Target, a DUF218 domain-containing protein from Corynebacterium (possibly a single domain of it): MFRKESTILVLGSKVRGAQPGHVLRWRLEHALELSRHTTGPIVVSGKGEAYVMDDWLIRHGVDYRRLIVEPEATSTNENIENAHALLPDTHEWLVVTSDFHKLRTLAWARHLGVPIRVSSAVTKPPFRVNNFVRECFALPHSLLRIAWRRLLA

Starting nanobody (VHH): EVQLVESGGGLVQPGGSLRLSCAASGRTFSRYNMAWFRQAPGQEREFVAGIRPSSEFTLYADSVRGRFTNSRDNSKNTLYLQMNSLRAEDTAVYYCAANSSYQLKDIENPSSFDYWGQGTLVTVSS

Predicted structure:
């Protein structure tokens, strides 16, 4: 159970012009449902995606006064870093991402010391297998990046 | 910091049209909510139209809905207000305003705006 005052962070994914791609649309539908049960800010994050996400949520009934647009992040770590920089007093983030992306999101948040809770959108066929396969490579890559950053710290 | 300069004001007959422009300089235009406000003599500043960084969401005051079109061109750092079917009550100084989309901001409330132009006068008179 999440708090009513929870701050939502929606991670970007592929867009097609001015419309979300299938994966991003499923994230946005999940975020929309969560927004009906929360009153806190909603941050939409991703270079090339954040404005599409903002528009989509407003068109589907989200009060624009809840929305913060973070349009510069190009990676999962930047999504979390940039959102936290915009709202540094947030105790715990309710992060919306896809089921295949959950582990990588948790790994980066733990490394960055940002308290998060992931609420996953279900990824449907035919996109499910391909994205889980991609995560088989993306997660180890992120873990190596984290290890490298910790060695240089 | 953003500097805003309005232009396109003038004298027009009732039923006529004008197009206002707001040129922005300084920081990145595309991260700002933009709005038009107007102020007639002896009256408080009134919301006219607002637009978020996405040009897809535009909000209008009831008094101008259907007559005015608010748009932005981020490649030219310019906000536009196309005013059609003008009426005498539209006579006012029109102001362009900006606030950050990186913050929770109301785009209908003048007090939530950090940056203002100097205004352009629109007079609707026969």
């Amino acid at each position: 159970m999440f708090r009513k005052e929870s701050t939502i962070l929606v991670l970007g994914s592929k867009v097609r012009g001015a419309q979300p791609g299938h994966v991003l649309r499923w994230r946005l539908e999940h975020a929309l449902e969560l927004s009906r049960h929360t009153t806190g800010p909603i941050v939409v994050s991703g270079k090339g995606e954040a404005y599409v996400m903002d528009d989509w949520l407003i068109r589907h009934g989200v009060d624009y006064r809840r929305l913060i647009v973070e349009p510069e992040a190009t990676s999962t770590n930047e999504n979390i870093e940039n959102a936290h920089a915009l709202l540094p007093d947030t105790h715990e983030w309710l992060v919306v991402t896809s089921d295949f992306h959950k582990l990588r999101t948790l790994a980066w948040a733990r490394h960055l010391g940002v308290p998060i809770r992931v609420s996953s959108a279900v990824t449907k066929p035919p996109f499910r297998v391909n994205n889980f396969v991609r995560e088989c490579f993306a997660l180890p890559h992120s873990l190596l990046r984290i290890a490298w950053r910790r060695l240089l710290a | 910091e953003v500097q805003l300069v309005e232009s396109g004001g003038g004298l027009v007959q009732p039923g006529g049209s004008l197009r206002l422009s707001c040129a922005a300089s300084g920081r990145t235009f595309s991260r700002y909510n933009m709005a038009w406000f107007r102020q007639a003599p002896g009256q408080e500043r009134e919301f006219v139209a607002g637009i978020r960084p996405s040009s897809e969401f535009t909000l209008y005051a009831d008094s101008v809905r259907g007559r005015f079109t608010n748009s932005r061109d981020n490649s030219k750092n310019t906000l536009y207000l196309q005013m059609n079917s003008l009426r005498a009550e539209d006579t006012a100084v029109y102001y362009c305003a900006a606030n950050s989309s990186y913050q929770l901001k109301d785009i209908e409330n003048p007090s939530s705006f950090d940056y203002w132009g100097q205004g352009t006068l629109v007079t609707v008179s026969s």

The site combines helical target residues, including Tyr51, Asp54, Asp55, Ile58 and Tyr64 through Arg66, with a strand running from Leu67 to Val69 and the loop residues Pro41 and Pro71. The nanobody's CDR1 reaches Tyr51, CDR2 covers the helical surface, and CDR3 lies along the strand. Residues are numbered sequentially along each chain, without an antibody numbering scheme. All structures and binding effects are computed, and only experiments could confirm them. Each variant is compared with the template, the best design up to that point.

The first variant combines Pro53→Arg in CDR2 with Tyr102→Gly and Glu108→Leu in CDR3. In the starting design, Pro53 rests against target Tyr51, Tyr102 lies on target Pro71, and Glu108 grazes target Tyr64 and Arg65. The combination is predicted to diminish binding greatly. It yields no reliable binding orientation, so new contacts cannot be described. Removing both rings may deprive the loops of support, but no single substitution can be blamed.

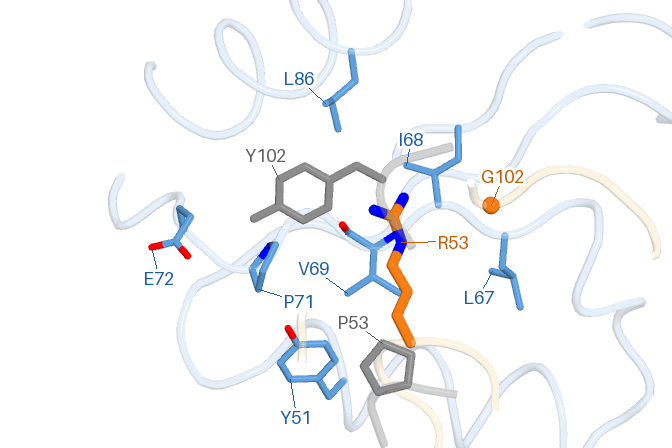
Tyr102→Gly and Pro53→Arg, overlaid on the starting pose near target Tyr51, Pro71 and the strand, with old side chains gray, new ones orange and target residues blue. Only one of the repeated predictions is pictured each time, with dashes for its possible hydrogen bonds; the description keeps to bonds found in a majority of the models.

Tyr102→Val, made alone, replaces the aromatic ring over target Pro71 with a short, branched side chain. This variant is expected to be a weaker binder. Valine only brushes target Ile68, Val69, Pro71 and Leu86. The cost may arise because it gives up the ring's contact without settling into a close fit of its own.

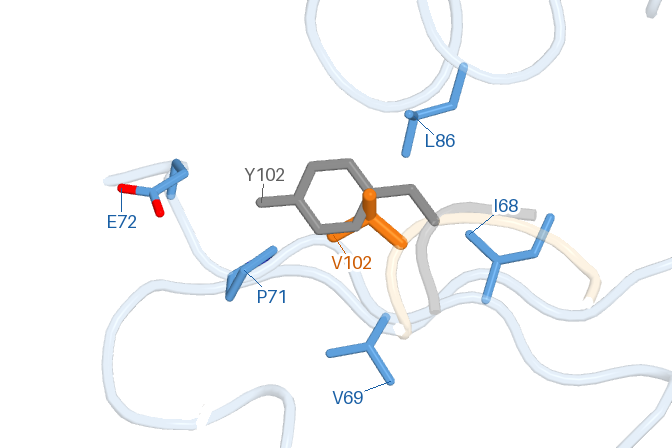
Tyr102→Val beside target Ile68, Val69, Pro71 and Leu86.

Pro53→Ala removes the CDR2 ring that sits against target Tyr51, and the resulting nanobody is predicted to bind more weakly. Alanine makes only glancing contact with the tyrosine. Proline probably contributes both a nonpolar surface suited to an aromatic partner and a restraint on the loop backbone.

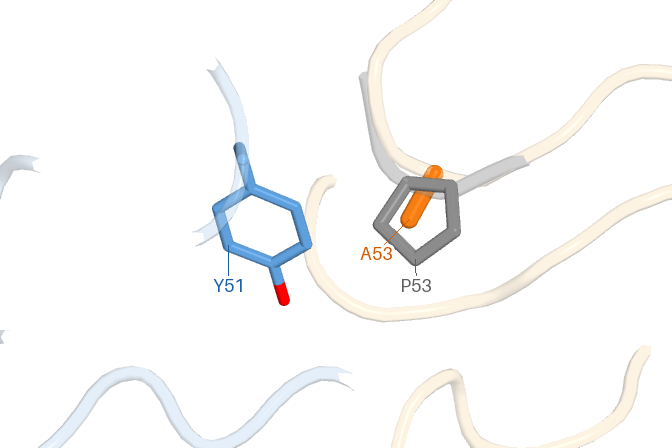
Pro53→Ala next to target Tyr51.

In CDR1, Ser30→Gly deletes the side chain of a residue whose backbone hydrogen-bonds to target Tyr51. Predicted binding is essentially unchanged. Glycine keeps the hydrogen bond, which suggests that the serine side chain adds little. The starting design remains the template.

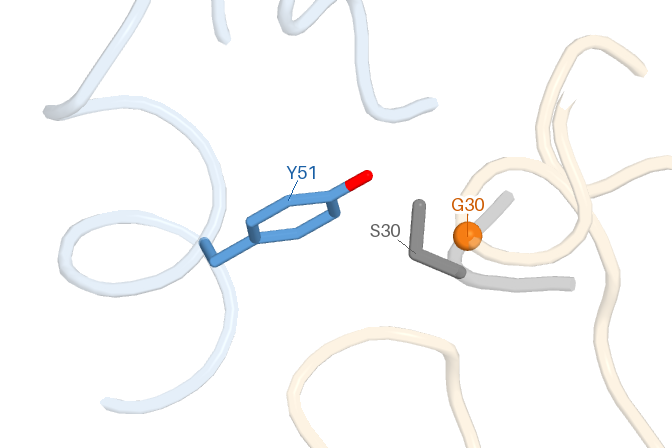
Ser30→Gly next to target Tyr51.

Ile107→Gly alters a CDR3 residue that engages target Tyr64 through both a backbone hydrogen bond and nonpolar contact. The substitution is predicted to diminish binding. The hydrogen bond survives, but the side-chain contact disappears, as does that between binder Asp106 and target Arg65. Here the backbone alone seems insufficient, and an aliphatic group against the tyrosine ring probably helps seat the loop.

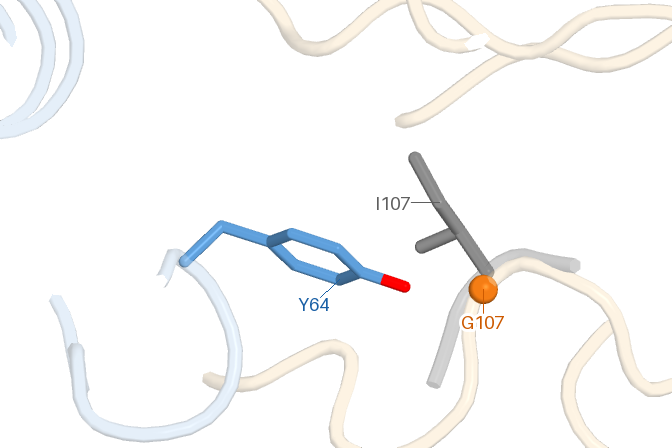
Ile107→Gly beside target Tyr64.

Arg31→Leu in CDR1 is combined with Arg52→Lys and Glu56→Asp in CDR2. Arg31 skims target Tyr51, while Arg52 forms a salt bridge with target Asp54, lies against Tyr64 and hydrogen-bonds to the Leu67 backbone. Glu56 pairs with target Arg59 but also presses against the like-charged Asp55. The variant is expected to be a much weaker binder. Leu31 remains marginal, and Asp56 keeps the Arg59 bridge while losing contact with Asp55. Lys52 retains the Asp54 bridge and meets Ile58, but loses Tyr64 and Leu67. Lysine lacks arginine's flat group with its several hydrogen-bond donors, a plausible source of the loss, although this variant does not isolate it.

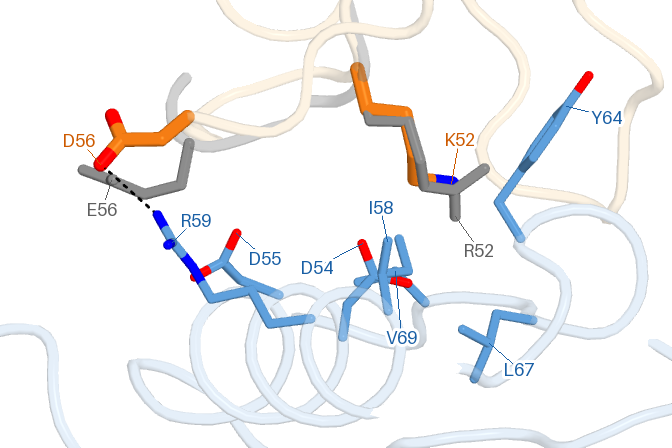
Arg52→Lys and Glu56→Asp among target Asp54, Asp55, Ile58, Arg59, Tyr64 and Leu67.

Ser30→Tyr, Glu56→Arg and Leu104→Val together change all three loops. Ser30 supplies the backbone bond to target Tyr51, Glu56 sits by Asp55 and Arg59, and CDR3 Leu104 nestles among target Pro41, Arg66 and Ile68. The set is predicted to leave binding about the same and is not retained. Tyr30 keeps the backbone bond and adds contact with Tyr51. Arg56 touches Asp55 without the like-charge pairing but forfeits the Arg59 bridge. Val104 still meets Pro41 and Ile68, with Arg65 in place of Arg66. Gains and losses may cancel, or each may be small.

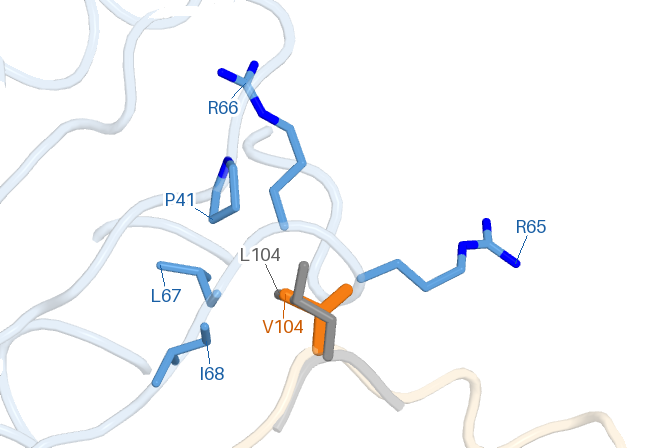
Leu104→Val among target Pro41, Arg65, Arg66 and Ile68.

Gln103→Glu puts a negative charge on a CDR3 residue that has only faint contact with target Leu67 and Ile68. This substitution is predicted to boost binding, and the variant becomes the template. Glutamate touches the same residues just as lightly, so the contacts do not explain the gain.

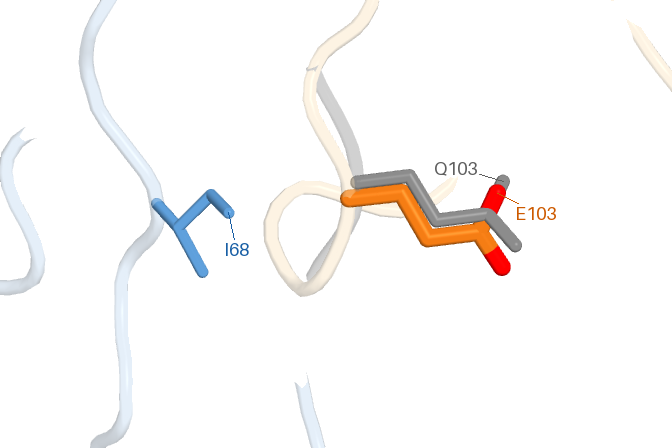
Gln103→Glu near target Ile68.

Glu108→Asp shortens a CDR3 side chain that, in the new template, forms a salt bridge with target Arg65. No appreciable change in binding is predicted, and Glu108 stays. Aspartate preserves the bridge, suggesting that either acid can reach the flexible arginine. Elsewhere, binder Glu56 loses its bridge to target Arg59 and binder Asp106 its hydrogen bond to target Tyr64, without evident net cost.

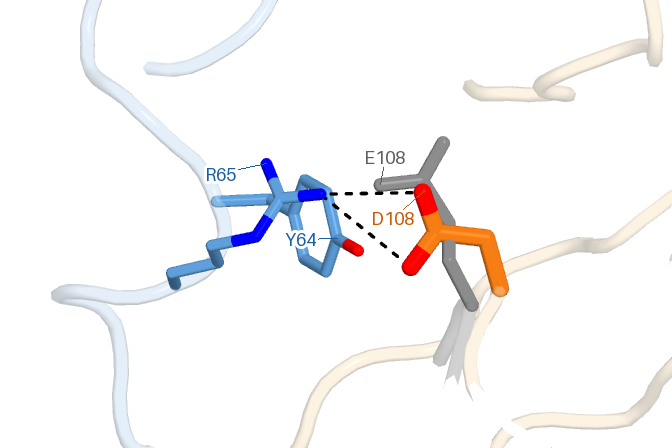
Glu108→Asp beside target Tyr64 and Arg65.

Glu103→Thr places a short, neutral, branched residue where glutamate skirts target Leu67 and Ile68. The variant is predicted to bind more weakly. Threonine grazes only Ile68, and the bridge from binder Glu56 to target Arg59 is absent. These differences offer little explanation, though branching close to the backbone might disturb the loop.

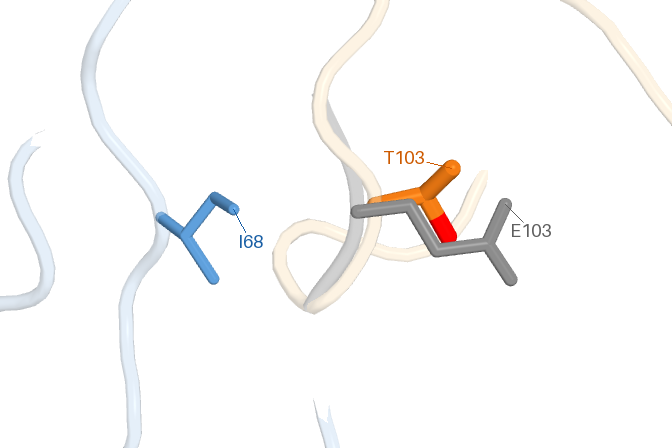
Glu103→Thr near target Ile68.

Ser101→Ala, Tyr102→Ala and Ile107→Leu are introduced together in CDR3. Ser101 lies against target Val69 and shares a backbone-to-backbone hydrogen bond with it, Tyr102 covers Pro71, and Ile107 holds Tyr64. This variant is expected to be a stronger binder, and all three substitutions enter the template. Ala101 and Leu107 preserve their predecessors' interactions, while Ala102 leaves Pro71 and lightly touches Ile68, Val69 and Leu86. The Glu56 bridge to target Arg59 and the Asp106 contact with target Arg65 are lost. Small side chains may let the loop settle along the strand, but the gain belongs to the set as a whole. An aromatic residue at 102 is evidently dispensable in this context.

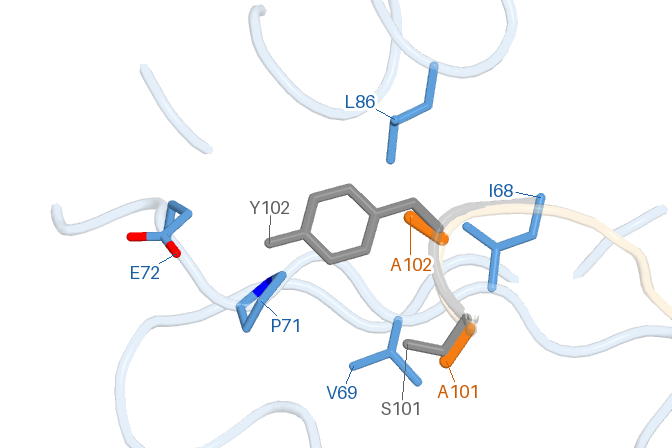
Tyr102→Ala and Ser101→Ala beside target Ile68, Val69, Pro71 and Leu86.

In CDR2, Ser54→Gly trims a residue at the fringe of target Tyr51 and Asp55. Binding is predicted to be much as before, so the template stands. Glycine is equally peripheral, and although binder Glu56 no longer lies close to the like charge of target Asp55, the relief brings no clear benefit.

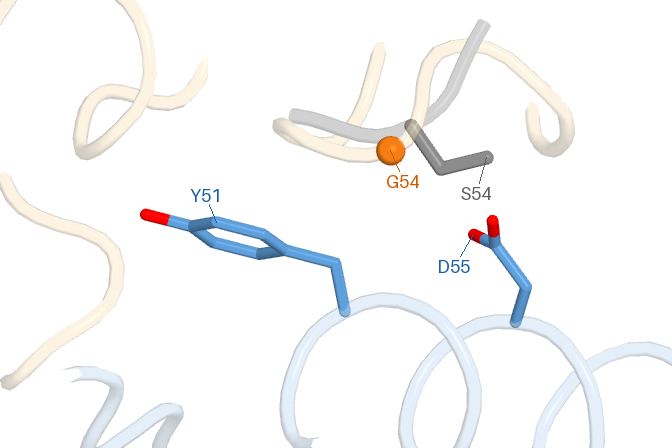
Ser54→Gly near target Tyr51 and Asp55.

Leu104→Phe enlarges the CDR3 side chain lodged among target Pro41, Arg66 and Ile68. It is predicted to diminish binding sharply. Phenylalanine contacts Arg65, Arg66 and Ile68 but not Pro41, and the backbone bond from binder Ser30 to target Tyr51 is lost in another loop. The rigid ring may be too large for this recess and shift the nanobody as a whole.

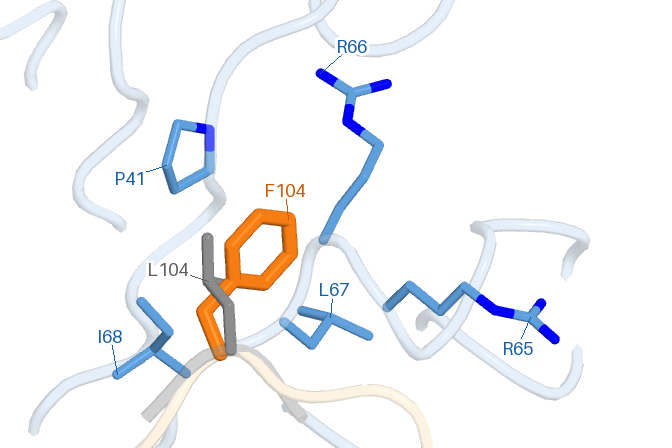
Leu104→Phe among target Pro41, Arg65, Arg66 and Ile68.

Arg31→Asn shortens a CDR1 residue that, in the current template, lies against target Pro71 and Glu72 and forms a salt bridge with the latter. The variant is predicted to bind more tightly and is adopted as the template. Asparagine gives up the bridge but fits against Tyr51, Val69 and Pro71 and hydrogen-bonds to the Val69 backbone. A short amide anchored to the strand probably offers more than a long, flexible side chain in a surface ion pair.

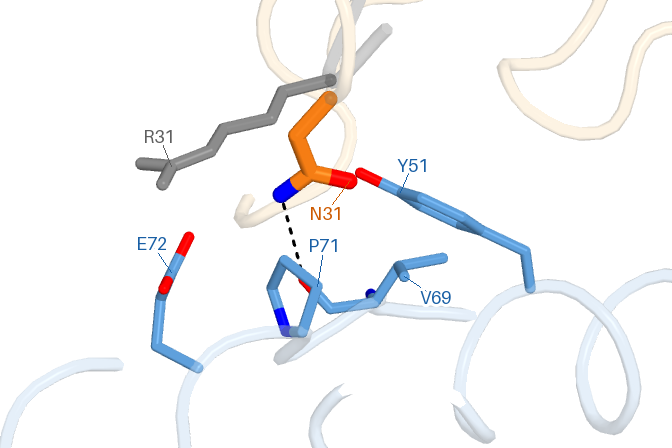
Arg31→Asn among target Tyr51, Val69, Pro71 and Glu72.

Glu103→Arg reverses the charge of the residue bordering target Leu67 and Ile68. The predicted effect on binding is negligible, and Glu103 is kept. Arginine makes the same faint contacts. The earlier advantage of glutamate over glutamine is therefore unlikely to reflect a specific need for negative charge.

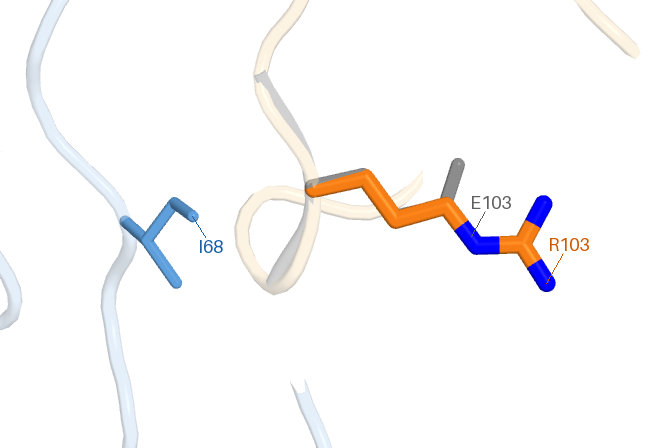
Glu103→Arg near target Ile68.

Asn31→Leu substitutes a nonpolar side chain of similar size for the amide that contacts target Tyr51, Val69 and Pro71 and bonds to the Val69 backbone. A weaker binder is expected. Leucine cannot form that hydrogen bond and only brushes Tyr51 and Pro71, supporting the inference that the amide's polarity matters as well as its size.

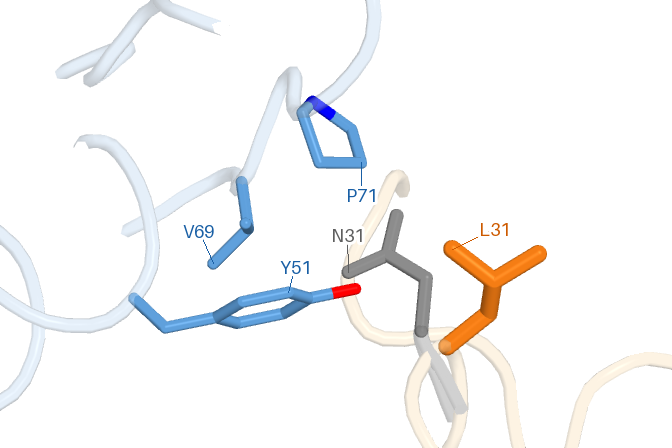
Asn31→Leu among target Tyr51, Val69 and Pro71.

The best design overall carries Arg31→Asn, Ser101→Ala, Tyr102→Ala, Gln103→Glu and Ile107→Leu. It has a confidently modelled interface and is predicted to bind much more tightly than the starting nanobody.

Final sequence: EVQLVESGGGLVQPGGSLRLSCAASGRTFSNYNMAWFRQAPGQEREFVAGIRPSSEFTLYADSVRGRFTNSRDNSKNTLYLQMNSLRAEDTAVYYCAANSAAELKDLENPSSFDYWGQGTLVTVSS

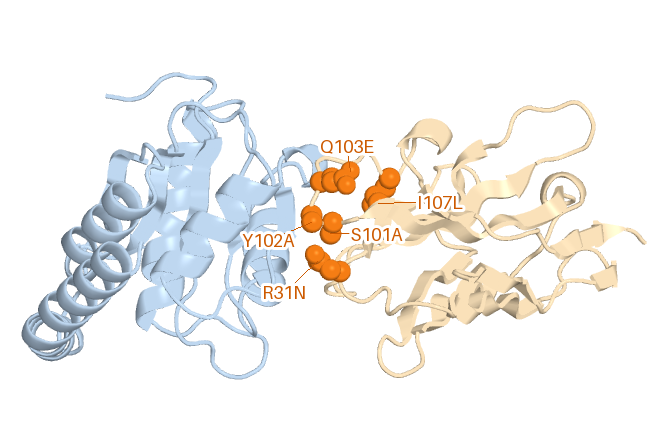
The final complex, with the target pale blue, the binder pale orange and the side chains that differ from the start as orange spheres.

The predictions favor a binder that hydrogen-bonds to the target's strand and fits closely around its Tyr51 and Tyr64. Target Val69 is engaged by the Asn31 amide and the Ala101 backbone, while Ala102, favored as part of a set, meets target Leu86. Target Tyr51 is served by Pro53 and the backbone at position 30. Target Tyr64 takes an aliphatic residue at 107, together with Phe57, Leu59 and a hydrogen bond from Asp106, though these last three were never varied. Arg52 supplies a positive charge for target Asp54 while also contacting Ile58 and Tyr64, and the recess by target Pro41 and Ile68 suits a moderate aliphatic side chain such as Leu104.

Glycine at binder position 30 or 54 and aspartate at 108 are tolerated, and 103 favors glutamate or arginine for reasons the contacts leave open. The predictions argue most strongly against phenylalanine at 104, and also against leucine at 31, alanine at 53, valine at 102, threonine at 103 and glycine at 107. Lysine at 52 warrants caution, although it appears only alongside other substitutions.